# An antibody Fv against the killer suppression protein HigA

Target, bacterial HigA: MDIVFESSKFEEECNNQRLLVKNHGADRAKRIRKRLDHLRYYANVLEDMRNLPGRCHELIHDRAGQLALDLDHPYRLIFEPADESIPTKSDGGLDWNQVTAVRIIGVENYHGK

Starting Fv, heavy chain (HC) and light chain (LC): VH: EVQLQQSGAELVKPGASVKLSCTASGFTYNSYYMHWVKQRPEQGLEWIGRIYSTTGKTKYDPKFQGKATITADTSSNSAYLQLSSLTSEDTAVYYCSRWEGKDGLDYWGQGTLVTVSA VL: DIQMTQSPSSLSASLGGKVTITCKASQDITDLLAWYQHKPGKGPRLLIHYSNRLQPGIPSRFSGSGSGRDYSFSISNLEPEDIATYYCLQLFRPYTFGGGTKLEIK

Predicted complex (target, then binder):
Amino acid sequence: MDIVFESSKFEEECNNQRLLVKNHGADRAKRIRKRLDHLRYYANVLEDMRNLPGRCHELIHDRAGQLALDLDHPYRLIFEPADESIPTKSDGGLDWNQVTAVRIIGVENYHGK
Amino acid sequence: EVQLQQSGAELVKPGASVKLSCTASGFTYNSYYMHWVKQRPEQGLEWIGRIYSTTGKTKYDPKFQGKATITADTSSNSAYLQLSSLTSEDTAVYYCSRWEGKDGLDYWGQGTLVTVSA
Amino acid sequence: DIQMTQSPSSLSASLGGKVTITCKASQDITDLLAWYQHKPGKGPRLLIHYSNRLQPGIPSRFSGSGSGRDYSFSISNLEPEDIATYYCLQLFRPYTFGGGTKLEIK
């Protein structure tokens, strides 16, 4: 599916293996690359991410509208739908079967808030 | 009970085209992929391509671009594989397969034999 | 683009025995590998997805392992019903089957 980055700094890190490892460590860098490769090359729509490890899920409360993929505990890759019109089901929830683009927000430590 | 029923065997001449069908029954109309797979006795299984039901988007193995065209008709619960400019290399059994996003839920048709003979 | 080299192309084993089949990808496929069983006159049957996840209803004597480019599939305690051709399938981009392994039981 289509991937865009919210942060030029994070985009630069993801395009430069040495920089990604420097800023995140070897294990986290490997997981970040794997999650991005799955989003970019495997998934046609967001729903396809349910078939893979990483516990792809929507965030709630003040993070509503964002999603997470697990990295090394306690870090997560945070992203959001980037379709021109955000697809919703009849109940108003996000329609994962129609999400074809995502915006990568960054990595965060969900224990540290 | 869910089923994928494929169209009958085809005997065709080189240079012709053929269109195979795969009709689903017992499924509710949800988002899914329909895949087509080629089997030659000597060469095993080859993935041809897929169509996604909700967007109509297709994807093909590069070897089948220009050879294969996958379409779907949601009103008849059917998917189709069209093969063009047939040669002896196209003689094979062709399977349709419905892959849902869950583990353990792939469904296969019975296969359709295409024989290309002068 | 991604080539899958499956070995061996055929093997013969005894009932109650164990066999191992390997697949090597031409590039890292990020664990996106499935294993299929195919018997004549039937459609293929998915056994394992994501390299090592056993499908519901498949006996635990089937197993998969591997990462990166190198993947293995094993059947222990072989039964007569296991006579089939087995295929790996990479799901990274686009999909490619291995050449297959024909299993006979003597």
């Amino acid at each position: 599916m289509d991937i865009v980055f919210e942060s030029s700094k994070f985009e630069e890190e993801c395009n430069n293996q040495r920089l990604l490892v420097k800023n995140h460590g070897a294990d986290r860098a490997k997981r970040i690359r794997k999650r991005l490769d799955h989003l970019r090359y495997y998934a046609n729509v967001l729903e396809d991410m349910r078939n893979l490890p990483g516990r792809c899920h929507e965030l709630i409360h003040d993070r509503a509208g964002q999603l997470a993929l697990d990295l090394d505990h306690p870090y997560r890759l945070i992203f959001e739908p980037a379709d021109e019109s955000i697809p919703t089901k009849s109940d108003g929830g996000l329609d994962w079967n129609q999400v074809t683009a995502v915006r990568i927000i960054g990595v965060e430590n969900y224990h540290g808030k | 009970e869910v089923q994928l029923q494929q169209s009958g065997a085809e005997l065709v001449k080189p240079g012709a085209s053929v269109k195979l069908s795969c009709t689903a029954s017992g499924f509710t109309y949800n988002s899914y992929y329909m895949h087509w797979v080629k089997q030659r006795p000597e060469q095993g299984l080859e993935w041809i391509g897929r169509i996604y039901s909700t967007t109509g988007k297709t994807k093909y193995d590069p070897k089948f671009q220009g050879k294969a065209t996958i379409t779907a008709d949601t009103s008849s619960n059917s998917a189709y594989l069209q093969l063009s400019s047939l040669t002896s290399e196209d003689t094979a059994v062709y399977y349709c397969s419905r892959w849902e996003g869950k583990d353990g839920l792939d469904y296969w048709g019975q296969g359709t034999l295409v024989t290309v003979s002068a | 683009d991604i080539q899958m080299t499956q070995s061996p192309s055929s093997l013969s084993a005894s009932l109650g025995g164990k066999v191992t089949i390997t697949c090597k990808a031409s590039q890292d496929i990020t664990d996106l590998l499935a294993w299929y069983q195919h018997k004549p006159g039937k459609g293929p049957r998915l056994l394992i997805h994501y390299s090592n996840r056993l499908q519901p209803g498949i006996p635990s004597r089937f197993s998969g392992s591997g990462s990166g480019r190198d993947y293995s599939f094993s059947i222990s305690n072989l039964e007569p019903e296991d006579i089939a051709t087995y295929y790996c399938l990479q799901l990274f981009r686009p999909y490619t089957f291995g050449g297959g392994t024909k299993l006979e039981i003597k």

The site comprised helical residues from Lys34 to Asn51 and loop residues including Asn44, Val45, Leu52, Pro53, Asn97 and Gln98. Binder residues are marked HC or LC and numbered sequentially along each chain; unmarked residues belong to the target. All structures and effects described here came from a computational model and are unverified predictions.

## The flanks of the site

The first candidate changed HC Thr54 to Val, HC Gly101 to Asn and LC Phe92 to Tyr. HC Thr54 had grazed Asn97 and Gln98, HC Gly101 had grazed Asn51, and LC Phe92 had rested on Asp37 and Tyr41. Predicted binding was better than that of the starting baseline, and the changes were kept. HC Val54 packed on Gln98, HC Asn101 lay against Glu47 and hydrogen-bonded to Asp48 and Asn97, and LC Tyr92 hydrogen-bonded to Asp37 while staying on Tyr41. Hydrogen-bond donors plausibly suited these acidic surroundings, though no change was tested alone.

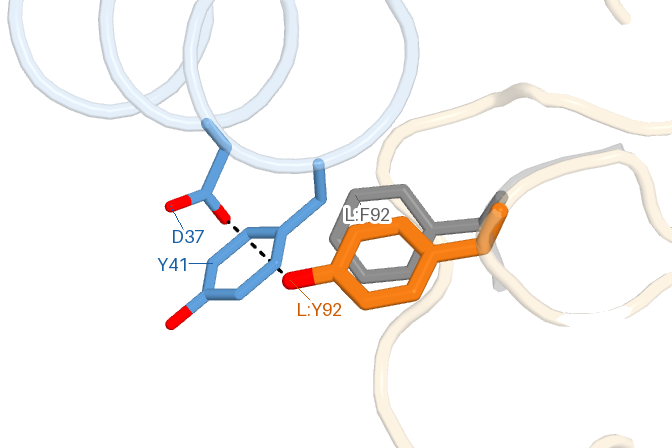
LC Phe92 to Tyr beside Asp37 and Tyr41, with the old side chain gray, the new one orange and target residues blue. Here and below, any dashes link polar atoms that lie close in one sampled model; the discussion ignores those that don't recur across predictions.

Next came LC Leu32 to Gly, where the leucine had nestled against His38, Tyr42 and Leu52. The predicted effect on binding was a large reduction from the baseline. The model could not place this candidate reliably, probably because glycine left a largely hydrophobic patch unfilled.

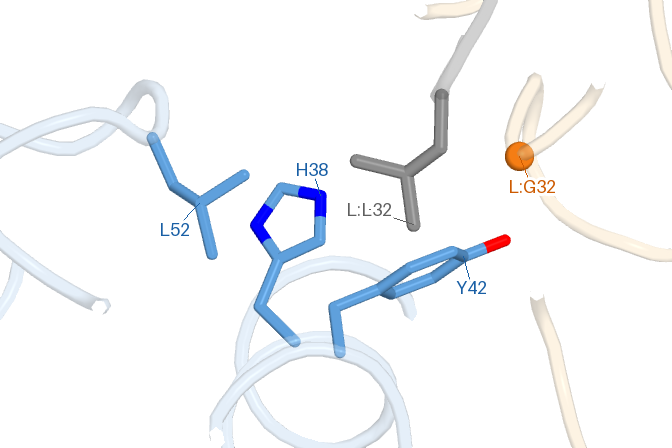
LC Leu32 to Gly with His38, Tyr42 and Leu52.

LC Thr30 to Ser was paired with LC Arg53 to Tyr. The threonine had touched Asp37 and hydrogen-bonded to His38, and the arginine had lain on Pro53. This candidate was predicted to outperform the baseline and replaced it. LC Ser30 kept a backbone hydrogen bond to His38 and gained one to Asp37, while LC Tyr92 lost its bond there. LC Tyr53 packed on Pro53. Aromatic rings often suit proline, but either change could have been responsible.

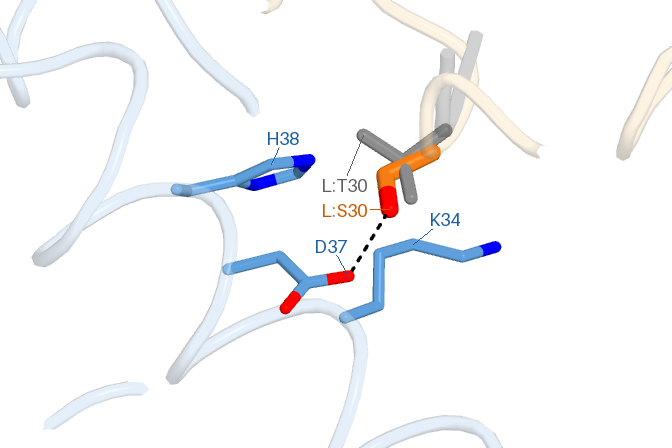
LC Thr30 to Ser with Lys34, Asp37 and His38.

LC Arg93, then only brushing Tyr41, was changed to Ala. Modelled binding was far worse than the baseline's. The alanine made no lasting contact, the binder shifted, and the hydrogen bond from HC Tyr33 to Asn44 disappeared, along with some CDR-H3 packing. So light a contact with Tyr41 did not readily explain so large a loss.

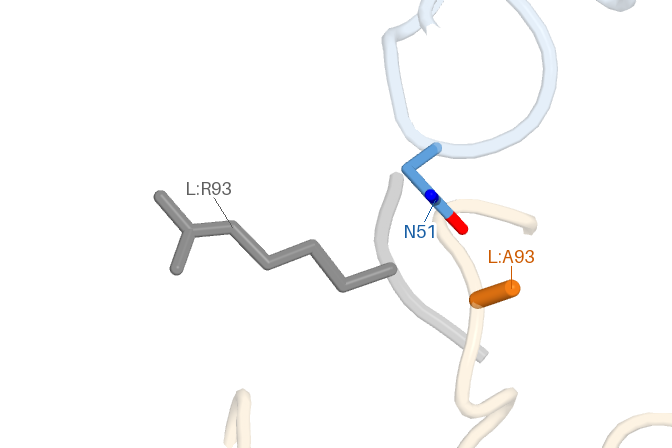
LC Arg93 to Ala with Asn51, the old binder overlaid on the new pose.

## CDR-H3 and its neighbouring loops

HC Asp106, which had no stable contact with the target, was changed to Glu. The computed effect was an improvement, making this the baseline. The glutamate made no stable contact either. HC Tyr33 gained packing on Asn44, while CDR-H3 lost some contacts with Arg50 and Asn51. The benefit may have been indirect, and the contacts left it unexplained.

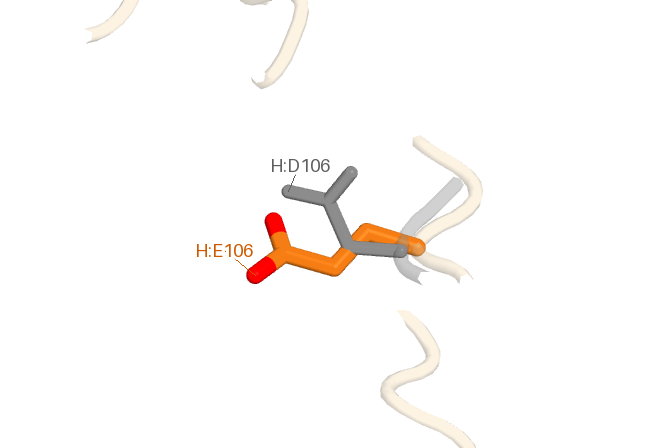
HC Asp106 to Glu, with no target residue near enough to draw.

The next candidate changed LC Tyr50 to Leu and LC Leu91 to Trp. The tyrosine had covered His38, Leu52 and Pro53, and the leucine had touched Tyr42. It was predicted to perform far worse than the baseline. LC Leu50 no longer reached His38, and although LC Trp91 still met Tyr42, LC Leu32 lost Leu52. HC Arg50 replaced HC Tyr33 in bonding to Asn44. The lost ring, the added bulk or both may have disturbed the fit.

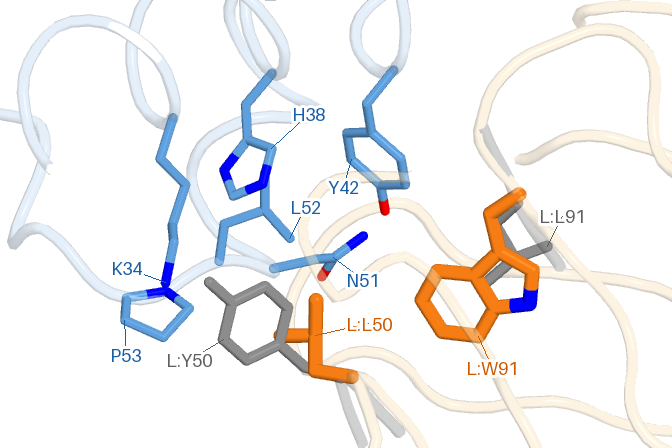
LC Tyr50 to Leu and LC Leu91 to Trp with His38, Tyr42, Leu52, Pro53 and nearby residues.

LC Leu91 to Ala was then combined with LC Tyr95 to Ser. The leucine had packed on Tyr42, while the tyrosine had no persistent contact. Predicted binding was on par with the baseline, which was retained. LC Ala91 only skimmed Tyr42, LC Ser95 made no contact, and HC Trp99 gained packing on Asn51. Neither original side chain appeared essential.

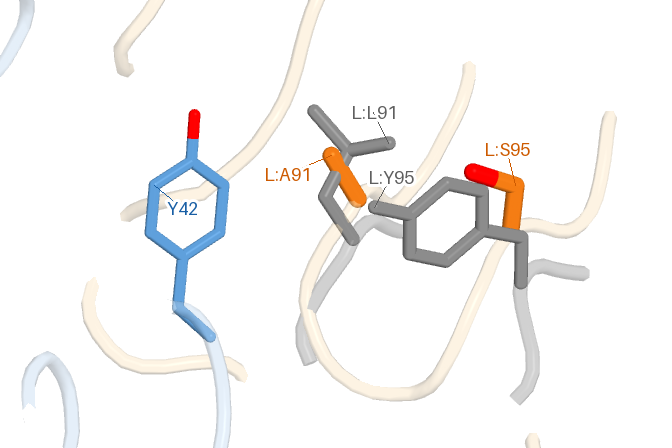
LC Leu91 to Ala and LC Tyr95 to Ser with Tyr42.

HC Tyr33 to Ser was tried with HC Asn101 to Asp. The tyrosine had packed against and hydrogen-bonded to Asn44 and Asp48. The asparagine had lain against Glu47 and Asp48, bonding to Asp48, Asn97 and, through backbone, Asn51. The predicted effect was a steep reduction, with no dependable pose. Serine probably lacked the ring's reach, and aspartate would have brought negative charge to an acidic patch. Their shares could not be separated.

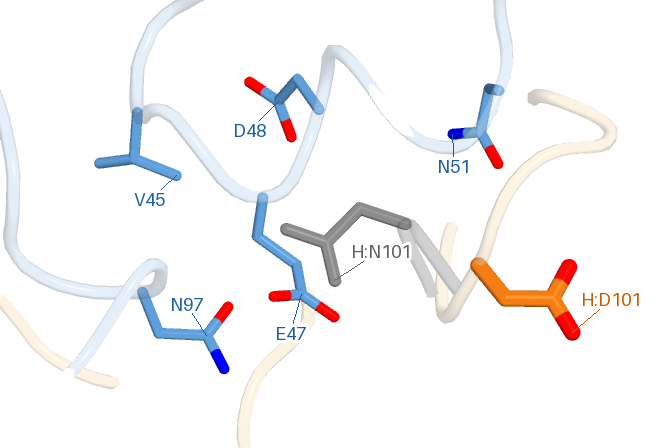
HC Asn101 to Asp, overlaid on the earlier pose, with Val45, Glu47, Asp48, Asn51 and Asn97.

HC Asn30, which had no regular target contact, was changed to Asp. This candidate was expected to perform on par with the baseline and was not adopted. The aspartate also stayed clear of the target, which likely made its charge harmless.

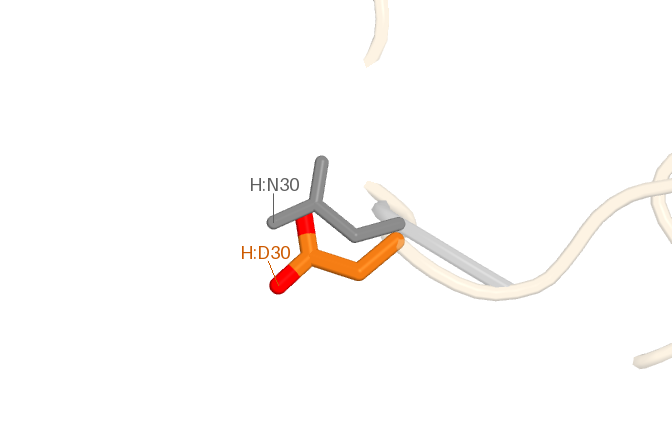
HC Asn30 to Asp, with no target residue in drawing range.

## Around His38 and Asn51

HC Asp103 to Leu accompanied LC Leu32 to Phe. The aspartate had grazed Asn51, and the leucine had sat among His38, Tyr42 and Leu52. Predicted binding fell far below the baseline's, and no trustworthy pose emerged. Phenylalanine may have been too bulky for a space that leucine fitted, although losing the CDR-H3 aspartate could also have mattered.

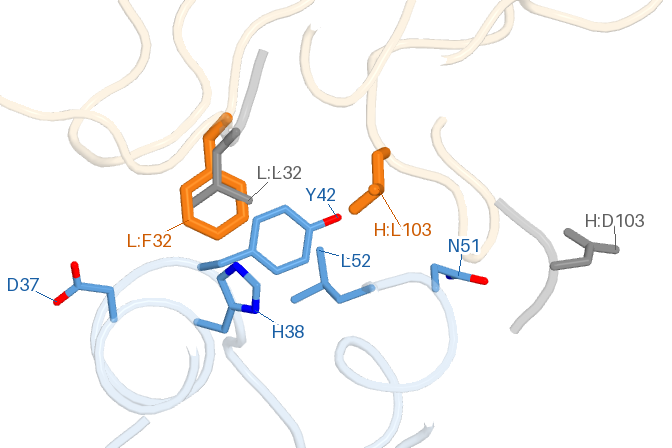
LC Leu32 to Phe and HC Asp103 to Leu with Asp37, His38, Tyr42, Asn51 and Leu52.

HC Asn101 to Asp was next paired with LC Ser30 to Lys. The asparagine had bonded to Asp48, Asn51 and Asn97, and the serine to Asp37 and His38. The modelled effect was a large reduction, and the binder's placement was uncertain. Repulsion from Glu47 and Asp48 was again plausible, but a long lysine near Lys34 might also have fitted poorly.

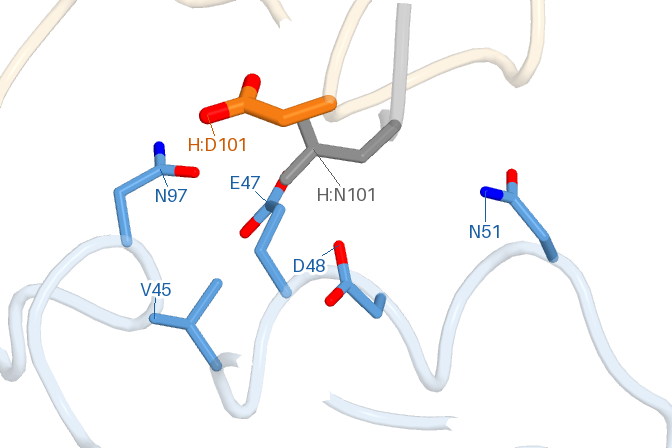
HC Asn101 to Asp, superposed on the earlier pose, with Val45, Glu47, Asp48, Asn51 and Asn97.

Another candidate changed HC Gly104 to Ala, LC Leu91 to Ala and LC Arg93 to Gly. These had made, respectively, a backbone hydrogen bond to Asn51, packing on Tyr42 and packing on Tyr41. It was predicted to perform about as well as the baseline, which stood. HC Ala104 just brushed Asn51, LC Ala91 still met Tyr42, and LC Gly93 lost Tyr41. The arginine was apparently dispensable in this combination, so the earlier loss with alanine was unlikely to reflect a missing contact alone.

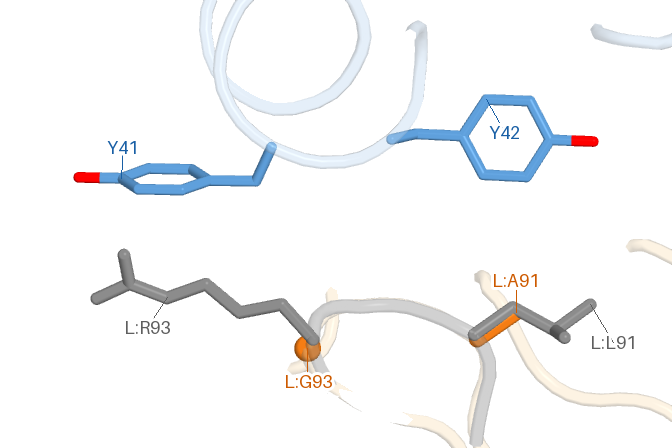
LC Leu91 to Ala and LC Arg93 to Gly with Tyr41 and Tyr42.

HC Gly104 to Ala was then made alone, at the same backbone contact with Asn51. Computed binding matched the baseline's, and the change was not kept. The hydrogen bond survived, while neighbouring backbone bonds to Asn51 were redistributed. A main-chain contact could presumably accommodate an added methyl group.

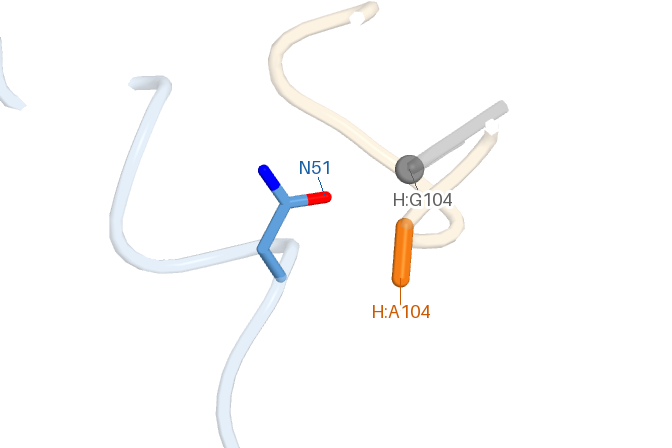
HC Gly104 to Ala with Asn51.

## The Pro53 and Asn97 loops

HC Ser31 to Asp was combined with LC Tyr50 to Ser. The serine had hydrogen-bonded to Asn97, and the tyrosine had spanned His38, Leu52 and Pro53. The predicted effect was a large reduction, without a credible pose. Removing the ring probably uncovered that patch, though the aspartate, which cannot normally donate a side-chain hydrogen bond, may have contributed.

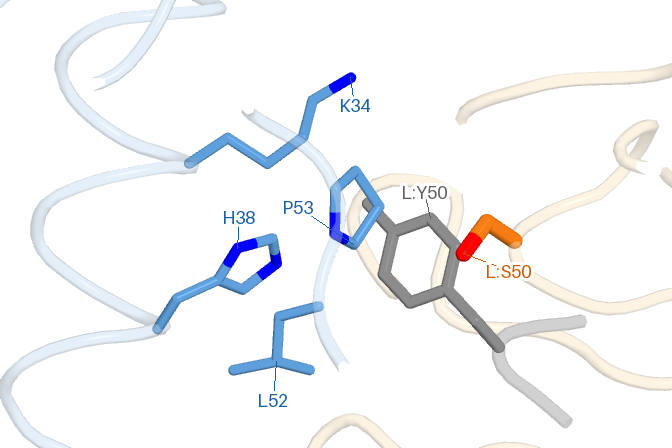
LC Tyr50 to Ser with Lys34, His38, Leu52 and Pro53.

The following candidate changed HC Asn101 to Asp, LC Leu32 to Met and LC Tyr50 to Phe. The asparagine had sat against Glu47 and Asp48, and both LC residues had touched His38 and Leu52. It was predicted to perform much worse than the baseline. HC Asp101 lay close to the like charges of Glu47 and Asp48 and no longer bonded to Asp48. LC Met32 lost Leu52, whereas LC Phe50 kept the tyrosine's packing. Repulsion was a likely contributor, though never isolated.

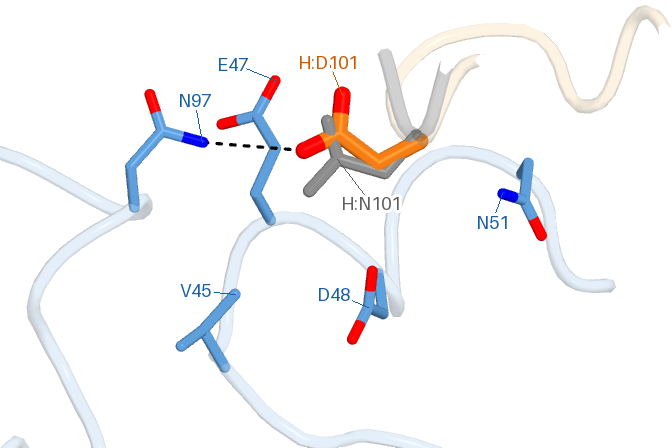
HC Asn101 to Asp with Val45, Glu47, Asp48, Asn51 and Asn97.

HC Gly56, which had no sustained contact, was changed to Arg. Predicted binding was level with the baseline's, and the glycine was retained. The arginine found no partner on the target, which probably explained its lack of effect.

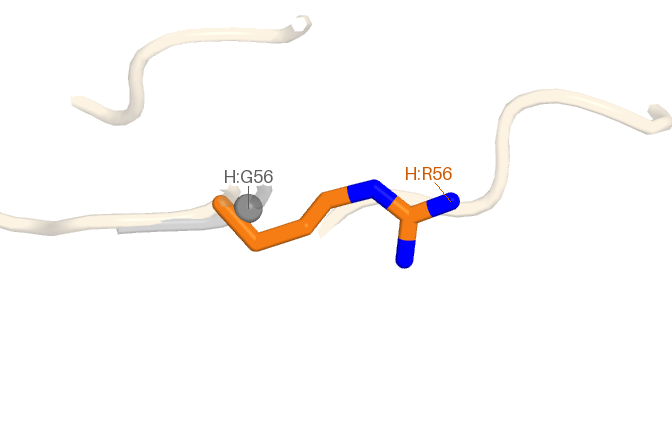
HC Gly56 to Arg, with no target residue close enough to show.

LC Tyr50 to Trp was paired with LC Arg93 to Trp. The tyrosine had rested on His38, Leu52 and Pro53, and the arginine on Tyr41. The computed effect was a large reduction. LC Trp50 gained Tyr42 and Asn51 but lost His38, and LC Trp93 hardly reached Tyr41. Asn44 exchanged its bond with HC Tyr33 for bonds with HC Arg50 and HC Lys59. The larger rings may have unsettled the interface despite the new contacts.

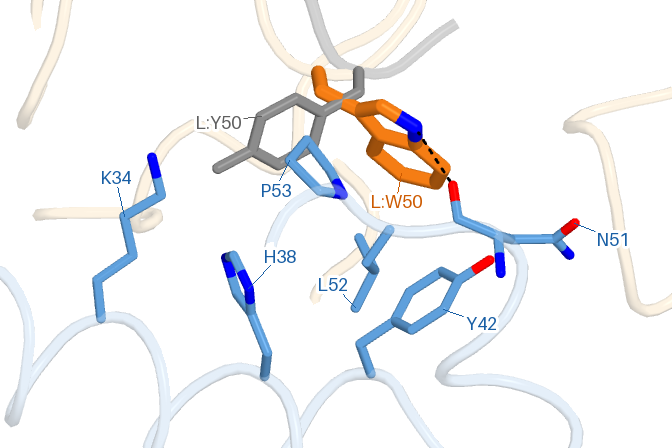
LC Tyr50 to Trp with His38, Tyr42, Asn51, Leu52, Pro53 and nearby Lys34.

HC Tyr52 to His was tried with LC Leu91 to Val and LC Arg93 to Tyr. HC Tyr52 had packed on Val45 and hydrogen-bonded to Asn97, while the LC residues had touched Tyr42 and Tyr41, respectively. This candidate was expected to perform far worse than the baseline. HC His52 kept Val45 but lost Asn97, perhaps being too short. LC Val91 kept Tyr42, LC Tyr93 scarcely met Tyr41, and HC Tyr33 again lost its bond to Asn44. No single change could be blamed.

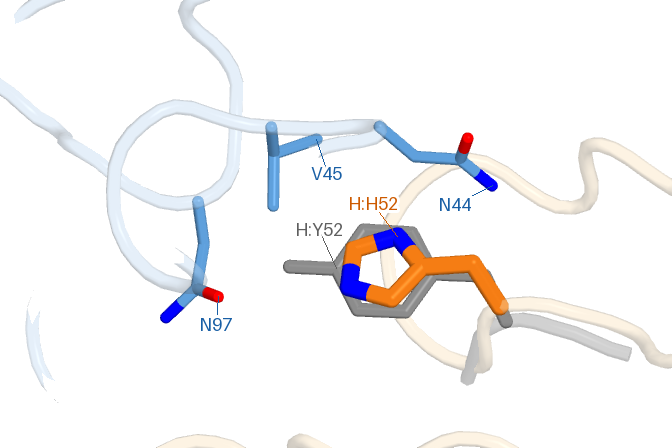
HC Tyr52 to His with Asn44, Val45 and Asn97.

## The whole interface

The best design carried HC Val54, HC Asn101, HC Glu106, LC Ser30, LC Tyr53 and LC Tyr92. It was predicted to bind far better than the starting Fv, with a confidently modelled interface.

Final sequence: VH: EVQLQQSGAELVKPGASVKLSCTASGFTYNSYYMHWVKQRPEQGLEWIGRIYSVTGKTKYDPKFQGKATITADTSSNSAYLQLSSLTSEDTAVYYCSRWENKDGLEYWGQGTLVTVSA VL: DIQMTQSPSSLSASLGGKVTITCKASQDISDLLAWYQHKPGKGPRLLIHYSNYLQPGIPSRFSGSGSGRDYSFSISNLEPEDIATYYCLQLYRPYTFGGGTKLEIK

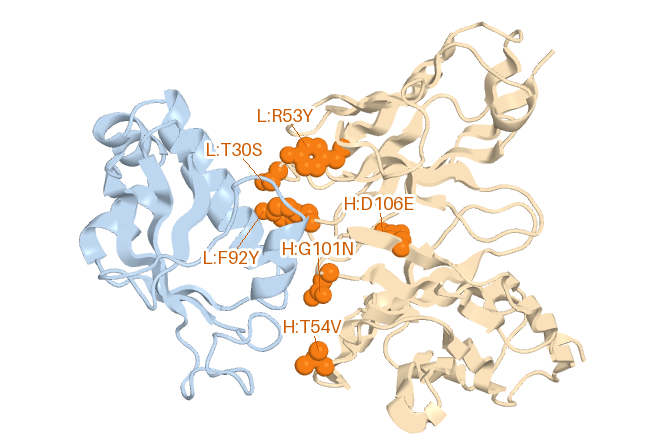
The final complex, with the target pale blue, the binder pale orange and side chains differing from the start as orange spheres.

On the light chain, the predictions favoured a medium-sized aliphatic side chain at LC Leu32 and an aromatic ring at LC Tyr50, together covering His38, Tyr42, Leu52 and Pro53. Around these, the best design placed a small hydroxyl (LC Ser30) at Asp37, an acid (LC Asp31) in a salt bridge with Lys34, and tyrosines (LC Tyr92 and LC Tyr53) on Tyr41 and Pro53.

On the heavy chain, they favoured neutral hydrogen-bond donors: HC Tyr33 for Asn44 and Asp48, HC Tyr52 for Asn97, and HC Asn101 beside Glu47 and Asp48. HC Glu106 helped for unclear reasons, while HC positions 30, 56 and 104 tolerated the changes tried.

The predictions argued against removing the LC Leu32 side chain. Less directly, since these changes came in combinations, they argued against negative charge at HC position 101, markedly resizing LC Tyr50, and shortening HC Tyr33 or HC Tyr52. Changes at LC Arg93 were mostly unfavourable, but depended on context.